Researcher: The target is glyoxylate/hydroxypyruvate reductase A from Alphaproteobacteria: MTKDSQMRVALINQGPRLDFLDTRLQEVLPAAELVHWPDPGAMEAEIAVCWNPEHGTLARMRKLRLVHSIGAGVDNLMADPGLPDVPVCRIRDDDLAVAMAEYCHWSVLWFQRGFDRIVAQQAARRWDRFAQRPAADCRVGILGLGSIGQVVARRLADLGYPVSGWSRGAKSIPGITCLHGTQGLQAVLENADVLICLLPLTPSTRGLLDQARLSQLPRGAGLVLCSRGEHLVAPDLLALIAQGQLAGAVLDVFEQEPLPADHPLWAEPRVLVTPHMAALTKPRRIAEQIAENIRRLDARLPLLNLVDRTNGY

The starting minibinder is: NEEYFEFLAEVYESYDDFTQDDYFDLMNRGYFWLKEKYGDQLSDDELQDLFKELFEEFLEDNGIEFYGQ

Modelled complex:
Amino acid sequence: MTKDSQMRVALINQGPRLDFLDTRLQEVLPAAELVHWPDPGAMEAEIAVCWNPEHGTLARMRKLRLVHSIGAGVDNLMADPGLPDVPVCRIRDDDLAVAMAEYCHWSVLWFQRGFDRIVAQQAARRWDRFAQRPAADCRVGILGLGSIGQVVARRLADLGYPVSGWSRGAKSIPGITCLHGTQGLQAVLENADVLICLLPLTPSTRGLLDQARLSQLPRGAGLVLCSRGEHLVAPDLLALIAQGQLAGAVLDVFEQEPLPADHPLWAEPRVLVTPHMAALTKPRRIAEQIAENIRRLDARLPLLNLVDRTNGY
Amino acid sequence: NEEYFEFLAEVYESYDDFTQDDYFDLMNRGYFWLKEKYGDQLSDDELQDLFKELFEEFLEDNGIEFYGQ
Repeated sequence: MTKDSQMRVALINQGPRLDFLDTRLQEVLPAAELVHWPDPGAMEAEIAVCWNPEHGTLARMRKLRLVHSIGAGVDNLMADPGLPDVPVCRIRDDDLAVAMAEYCHWSVLWFQRGFDRIVAQQAARRWDRFAQRPAADCRVGILGLGSIGQVVARRLADLGYPVSGWSRGAKSIPGITCLHGTQGLQAVLENADVLICLLPLTPSTRGLLDQARLSQLPRGAGLVLCSRGEHLVAPDLLALIAQGQLAGAVLDVFEQEPLPADHPLWAEPRVLVTPHMAALTKPRRIAEQIAENIRRLDARLPLLNLVDRTNGY
Repeated sequence: NEEYFEFLAEVYESYDDFTQDDYFDLMNRGYFWLKEKYGDQLSDDELQDLFKELFEEFLEDNGIEFYGQ
């Protein structure tokens, strides 16, 4: 097998085509050729990505090296008497809100504990201690108290942060100051040492994080953006950082993704750019697990979430 | 469409906690109901398009999210 051969990955389901995976799977496997069964080319694939293939379909795939379920359950696959003698992997179904809470908590610590400053000190090989701020002195503002925002808010409050949140309509969350409306937005902004944006994108939230709104934050505040890139007016953020109004930002989303290499955000050391990793959507999380197992297969490394086939040998 | 949405609702309510696997199960059951009903009248591509249109409508009407970005 030459390295110049294009890997063919078949997407196989007895019912509808698994079209919802095309974009995410191609992003993580840019060199792969994706083929949907019943296209005859699927029979030549090295990798089968499947939900519930009709029994006997996988048996016809003579080049198969790996069967990867898109789900956690594999009962249909294991019941197929024709299932080829190749590794079978499944998906670990991660909680989106928990992943977002982890990212947001880390981002708050980044500002609260001065890790942004520490990275610069390490680059300069400086051993300088500075005063540490406890959670109780770091006020967190959250824009967006949907199902994800509520989990983030409660987790941070449980860790001892003073938390206030904003939503379009009134909400009540134990331990959280919940505000709404125009006056509520101003109140959240004015009291946020770290602001987290988890809003849906709507005509009224597009461009919400502009000079007028961001200048309402306390001097030295940090921004965490993990909602949609279109919420932010990036030139306004950069200007406010340059003026010393904002300490910096942790940005996971952008108007154009991947972020173009010449975008000014790359050049600002007080902006941390992450590649849309705060909380992976279910199709994206599925695609990433598949790609990692393909990489491991090629590297002859142990596979993740491998199904015990009771092969006896 | 009304009979189809009633079928999907009945299947959806049959799950204890709506997991990712349950979403894929619902997706397949929804497809095969349409195939049984209209498979003699529609090409495979037409059936896939009809399924996508109606299934997405059901998901929206019932607040069922399968988050894509």

Modeller: All structures and binding effects here come from computation, not measurement.

Researcher: Is predicted binding lower or higher after Q20I in the binder's second helix?

Modeller: Higher, so this mutant becomes the reference. Q20 hydrogen-bonds to the target's I70 backbone and rests against its K282 and I286. Isoleucine gives up that bond but keeps the packing, adding contact and a backbone hydrogen bond with the target's D93. A branched, nonpolar side chain seems to suit this spot.

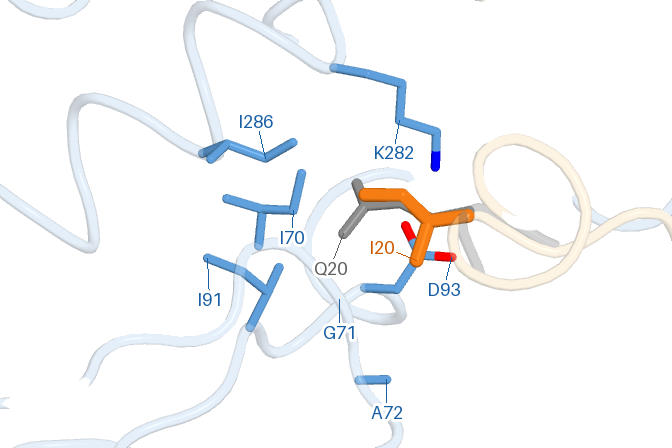
Q20I (old side chain gray, new orange) near the target's I70, D93, K282 and I286 (blue). These views use one predicted model apiece and draw its polar contacts as dashes; the text follows the consensus of the predictions, so the two can differ.

Researcher: Does D21Y/F51Q/E60Q make the binder stick better?

Modeller: No, predicted binding is far worse, with no reliable pose. In the reference, D21 in helix 2 hydrogen-bonds to the backbone of the target's A72 and G73, which a bulky tyrosine probably cannot reproduce. In helix 3, F51 covers the target's P16, while E60 only grazes its L201. The blame cannot be divided among the changes.

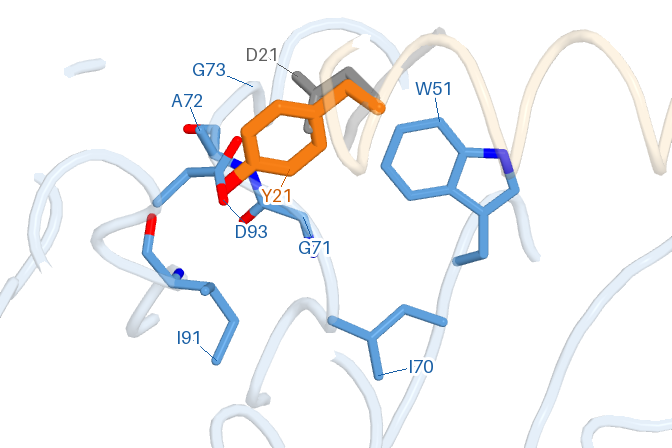
D21Y near the target's W51, G71, A72 and G73.

Researcher: Say what I20Q/F32K/Q48N does to the interaction.

Modeller: It loosens the modelled interaction. Position 20 reverts to the less favored glutamine. F32, in helix 2, lies against the target's Q14 and G15, whereas lysine finds no lasting contact. In helix 3, the shorter N48 keeps a hydrogen bond to the target's R17 backbone but loses its P16. Each could contribute.

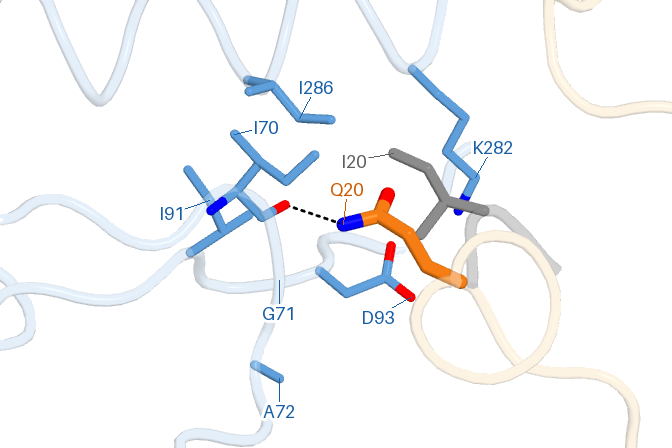
I20Q near the target's I70, D93 and I286.

Researcher: Is binding lower or higher after I20V/F24M/D25G, all in helix 2?

Modeller: Lower, by prediction. Valine keeps isoleucine's partners. F24 nestles among the target's F20, W51, I70, G71 and I286, and methionine misses the last two. D25 only brushes the target's W51, but glycine may destabilize the helix. The binder's Y23 gains the target's F20 while F32 loses its Q14, so no single cause stands out.

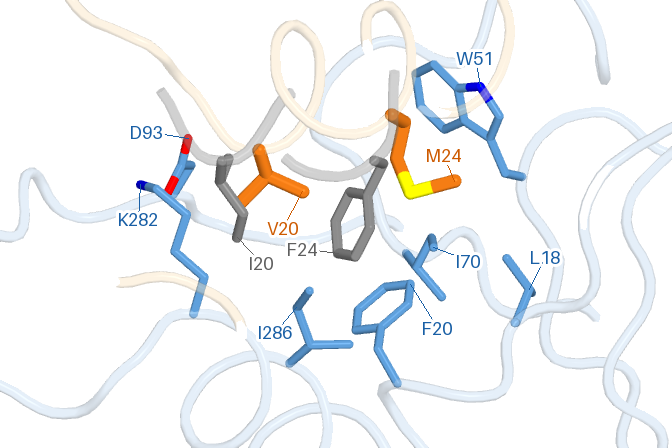
I20V and F24M near the target's F20, W51, I70 and I286.

Researcher: Does N28Q, further along that helix, improve binding?

Modeller: No, predicted binding stays roughly where it was, and the reference stands. Like asparagine, glutamine hydrogen-bonds to the target's N13, and it also reaches the target's Q14 backbone, P16 and W51. However, the pose shifts and the binder's D21 loses the target's G71, which may offset the gains.

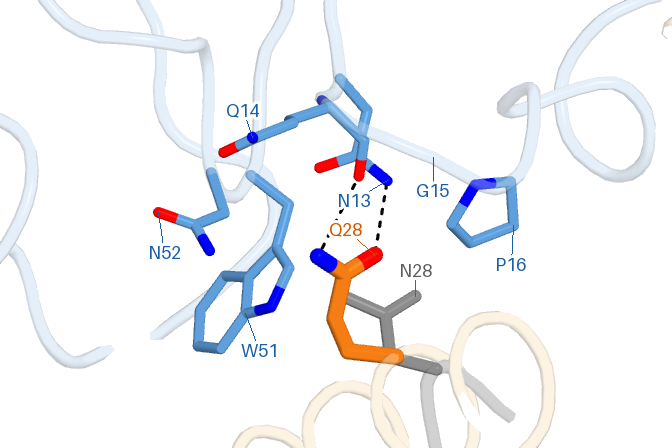
N28Q near the target's N13, Q14, P16 and W51.

Researcher: What does M27T/N28Y do to the interaction?

Modeller: It is predicted to loosen it. M27, in helix 2, leans on the target's P16, which the shorter threonine hardly reaches. Tyrosine loses the hydrogen bond to the target's N13 and merely skims its Q14 and N52 in a shifted pose. Either loss could matter.

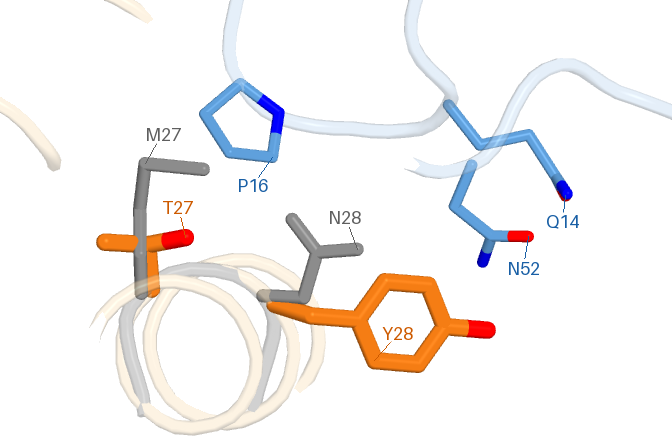
M27T and N28Y near the target's Q14, P16 and N52.

Researcher: Is binding lower or higher after Y31P?

Modeller: Far lower in the prediction, with no dependable placement of the binder. Y31 lays its ring against the target's G15 and P16. Proline removes the ring and lacks the backbone NH that helix 2 needs, so both packing and fold probably suffer.

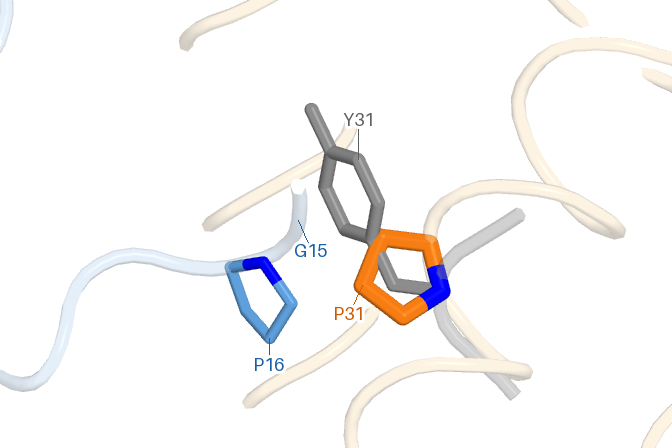
Y31P near the target's G15 and P16.

Researcher: Does F24K/D25E help the binder stick?

Modeller: No, it makes modelled binding much worse, and no convincing pose emerges. D25E is a conservative change at the interface's edge. The likelier cause is F24K, which would put a charge among the target's nonpolar F20, W51 and I70, though it is not tested alone.

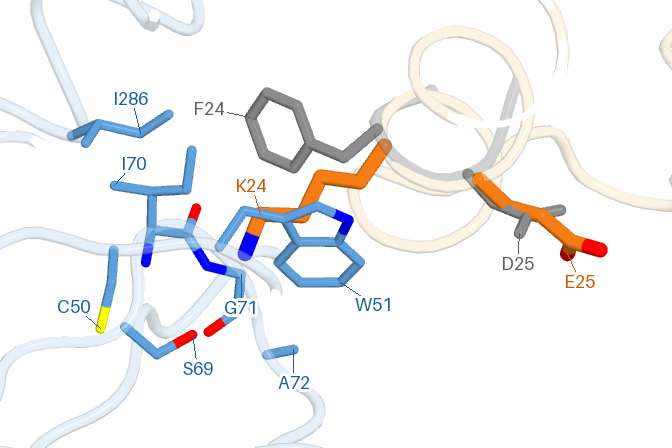
F24K and D25E near the target's W51, I70 and I286.

Researcher: Say what M27Q/Y31S/Q69T does to the interaction.

Modeller: It greatly loosens the predicted interaction, leaving the pose uncertain. M27 and Y31 both cover the target's P16, and a polar glutamine and small serine plausibly leave it exposed. Q69, at the binder's tail, has only a faint contact with the target's R24, so probably matters less.

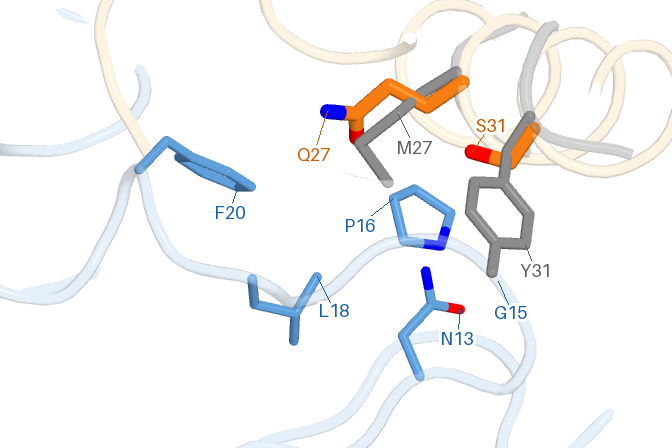
M27Q and Y31S near the target's G15, P16 and F20.

Researcher: Is binding lower or higher after F24L/F66N/Y67P?

Modeller: Higher, as modelled, and this becomes the reference. Leucine keeps the target's F20, W51 and I70 while giving up its G71 and I286. In the binder's tail, position 66 moves from the target's K282 to its F20, and P67 meets its F20 and I286, where tyrosine had no stable contact. The pose shifts, also bringing the binder's Y23 onto the target's F20. Better coverage of that ring may help, but the changes share the credit.

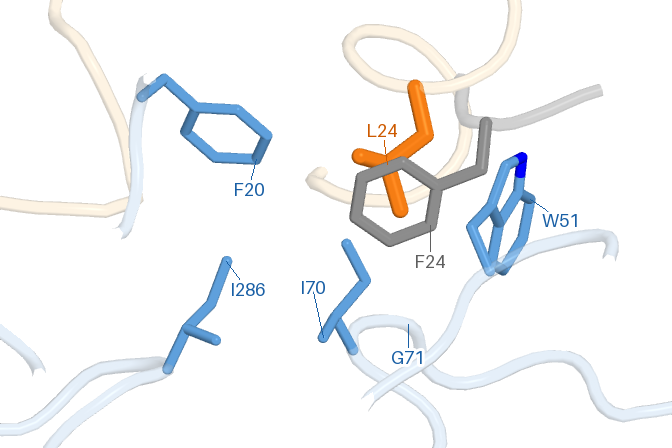
F24L near the target's F20, W51, I70, G71 and I286.

Researcher: Does M27E make the binder stick better?

Modeller: No, computed binding is far worse. Glutamate still touches the target's P16 and F20, as methionine does, but burying a carboxylate against nonpolar rings is probably costly. The pose also moves, pulling the binder's N66 off the target's F20 and P67 off its I286.

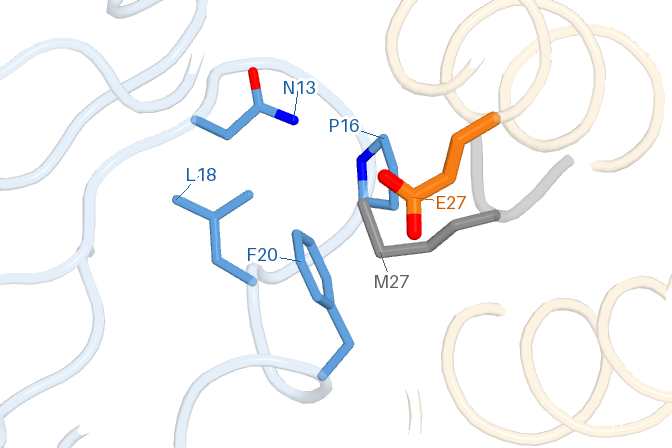
M27E near the target's P16, L18 and F20.

Researcher: What does Y12K/N28D do to the interaction?

Modeller: It tightens the predicted interaction, and both changes carry forward. N28 hydrogen-bonds to the target's N13 and touches its P16. In a shifted pose, aspartate instead bonds to the target's N13, W51 and N52, whose NH groups suit a carboxylate. Position 12, in helix 1, has no persistent contact either way, so N28D is the likelier contributor, though it is not isolated.

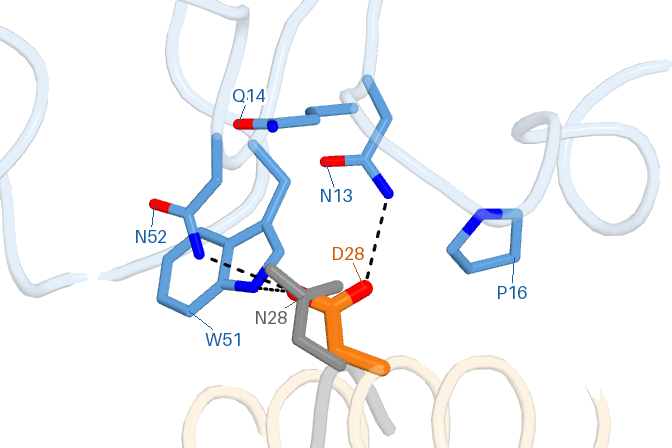
N28D near the target's N13, W51 and N52.

Researcher: Is binding lower or higher after K52F/N66Q?

Modeller: Much lower by prediction, without a trustworthy pose. K52, in helix 3, forms a salt bridge with the target's D19 that phenylalanine cannot make. Lengthening N66 may also disturb the tail's fit against the target's F20.

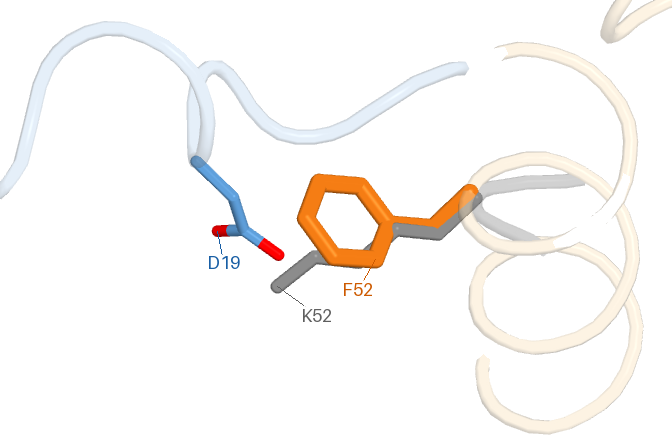
K52F near the target's D19.

Researcher: Does Y23F/L24K, in helix 2, improve binding?

Modeller: No, it makes predicted binding far worse. Position 23 stays on the target's F20 without its hydroxyl. Lysine at 24 keeps the target's W51 and I70 but loses its F20, and the binder's D28 loses its bond to the target's N13. A new salt bridge from the binder's D49 to the target's R17 does not compensate. As with F24K, charge in a nonpolar pocket is the main suspect.

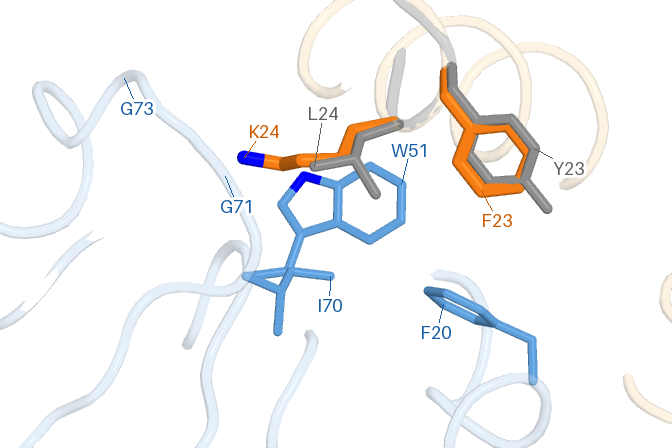
L24K and Y23F near the target's F20, W51 and I70.

Researcher: Say what D21K does to the interaction.

Modeller: It sharply loosens the modelled interaction. Aspartate tucks against the target's W51, G71 and A72, bonding to the backbone of its A72 and G73. Lysine loses all this and only grazes the target's D93, while the binder's I20 loses its backbone bond to that residue. This loop appears to need a short hydrogen-bond acceptor.

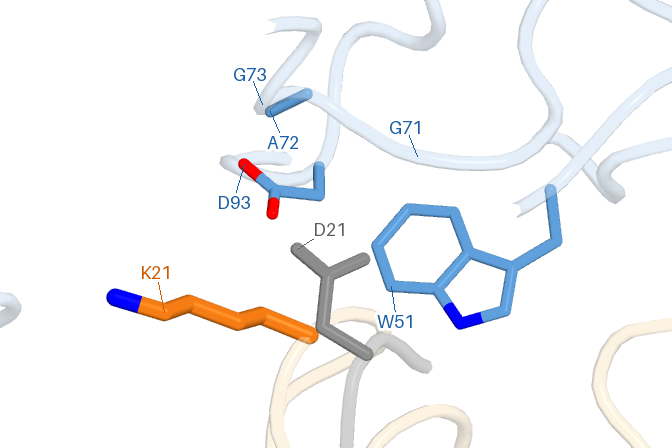
D21K near the target's W51, A72, G73 and D93.

Researcher: Which design comes out best?

Modeller: The one carrying Y12K/Q20I/F24L/N28D/F66N/Y67P, with a confidently modelled interface and far better predicted binding than the start: NEEYFEFLAEVKESYDDFTIDDYLDLMDRGYFWLKEKYGDQLSDDELQDLFKELFEEFLEDNGIENPGQ

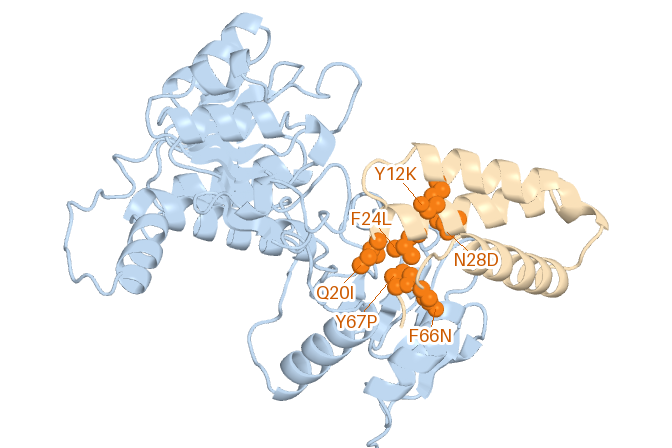
The final complex, with the target pale blue, the binder pale orange and the changed side chains as orange spheres.

Researcher: What does this target want from a binder?

Modeller: The predictions favor a second helix that mixes nonpolar packing with well-placed carboxylates. Isoleucine at 20 fits against the target's D93 and I286, and leucine at 24 against its F20, W51 and I70. The binder's M27, Y31 and F32 cover the target's Q14 to P16 stretch. Aspartate suits 21, facing the target's A72 and G73 backbone, and apparently 28, facing its N13, W51 and N52.

Support comes from helix 3, where D45 and K52 pair with the target's R17 and D19, and Q48 and F51 meet its P16. The tail's N66 and P67 rest on the target's F20 and I286. These supporting roles are less certain, because none was tested alone.

The predictions argue against lysine or tyrosine at 21, lysine at 24, glutamate at 27, proline at 31, and swapping the side chains over the target's P16 for small polar ones. Extra contacts alone, as N28Q shows, need not improve predicted binding.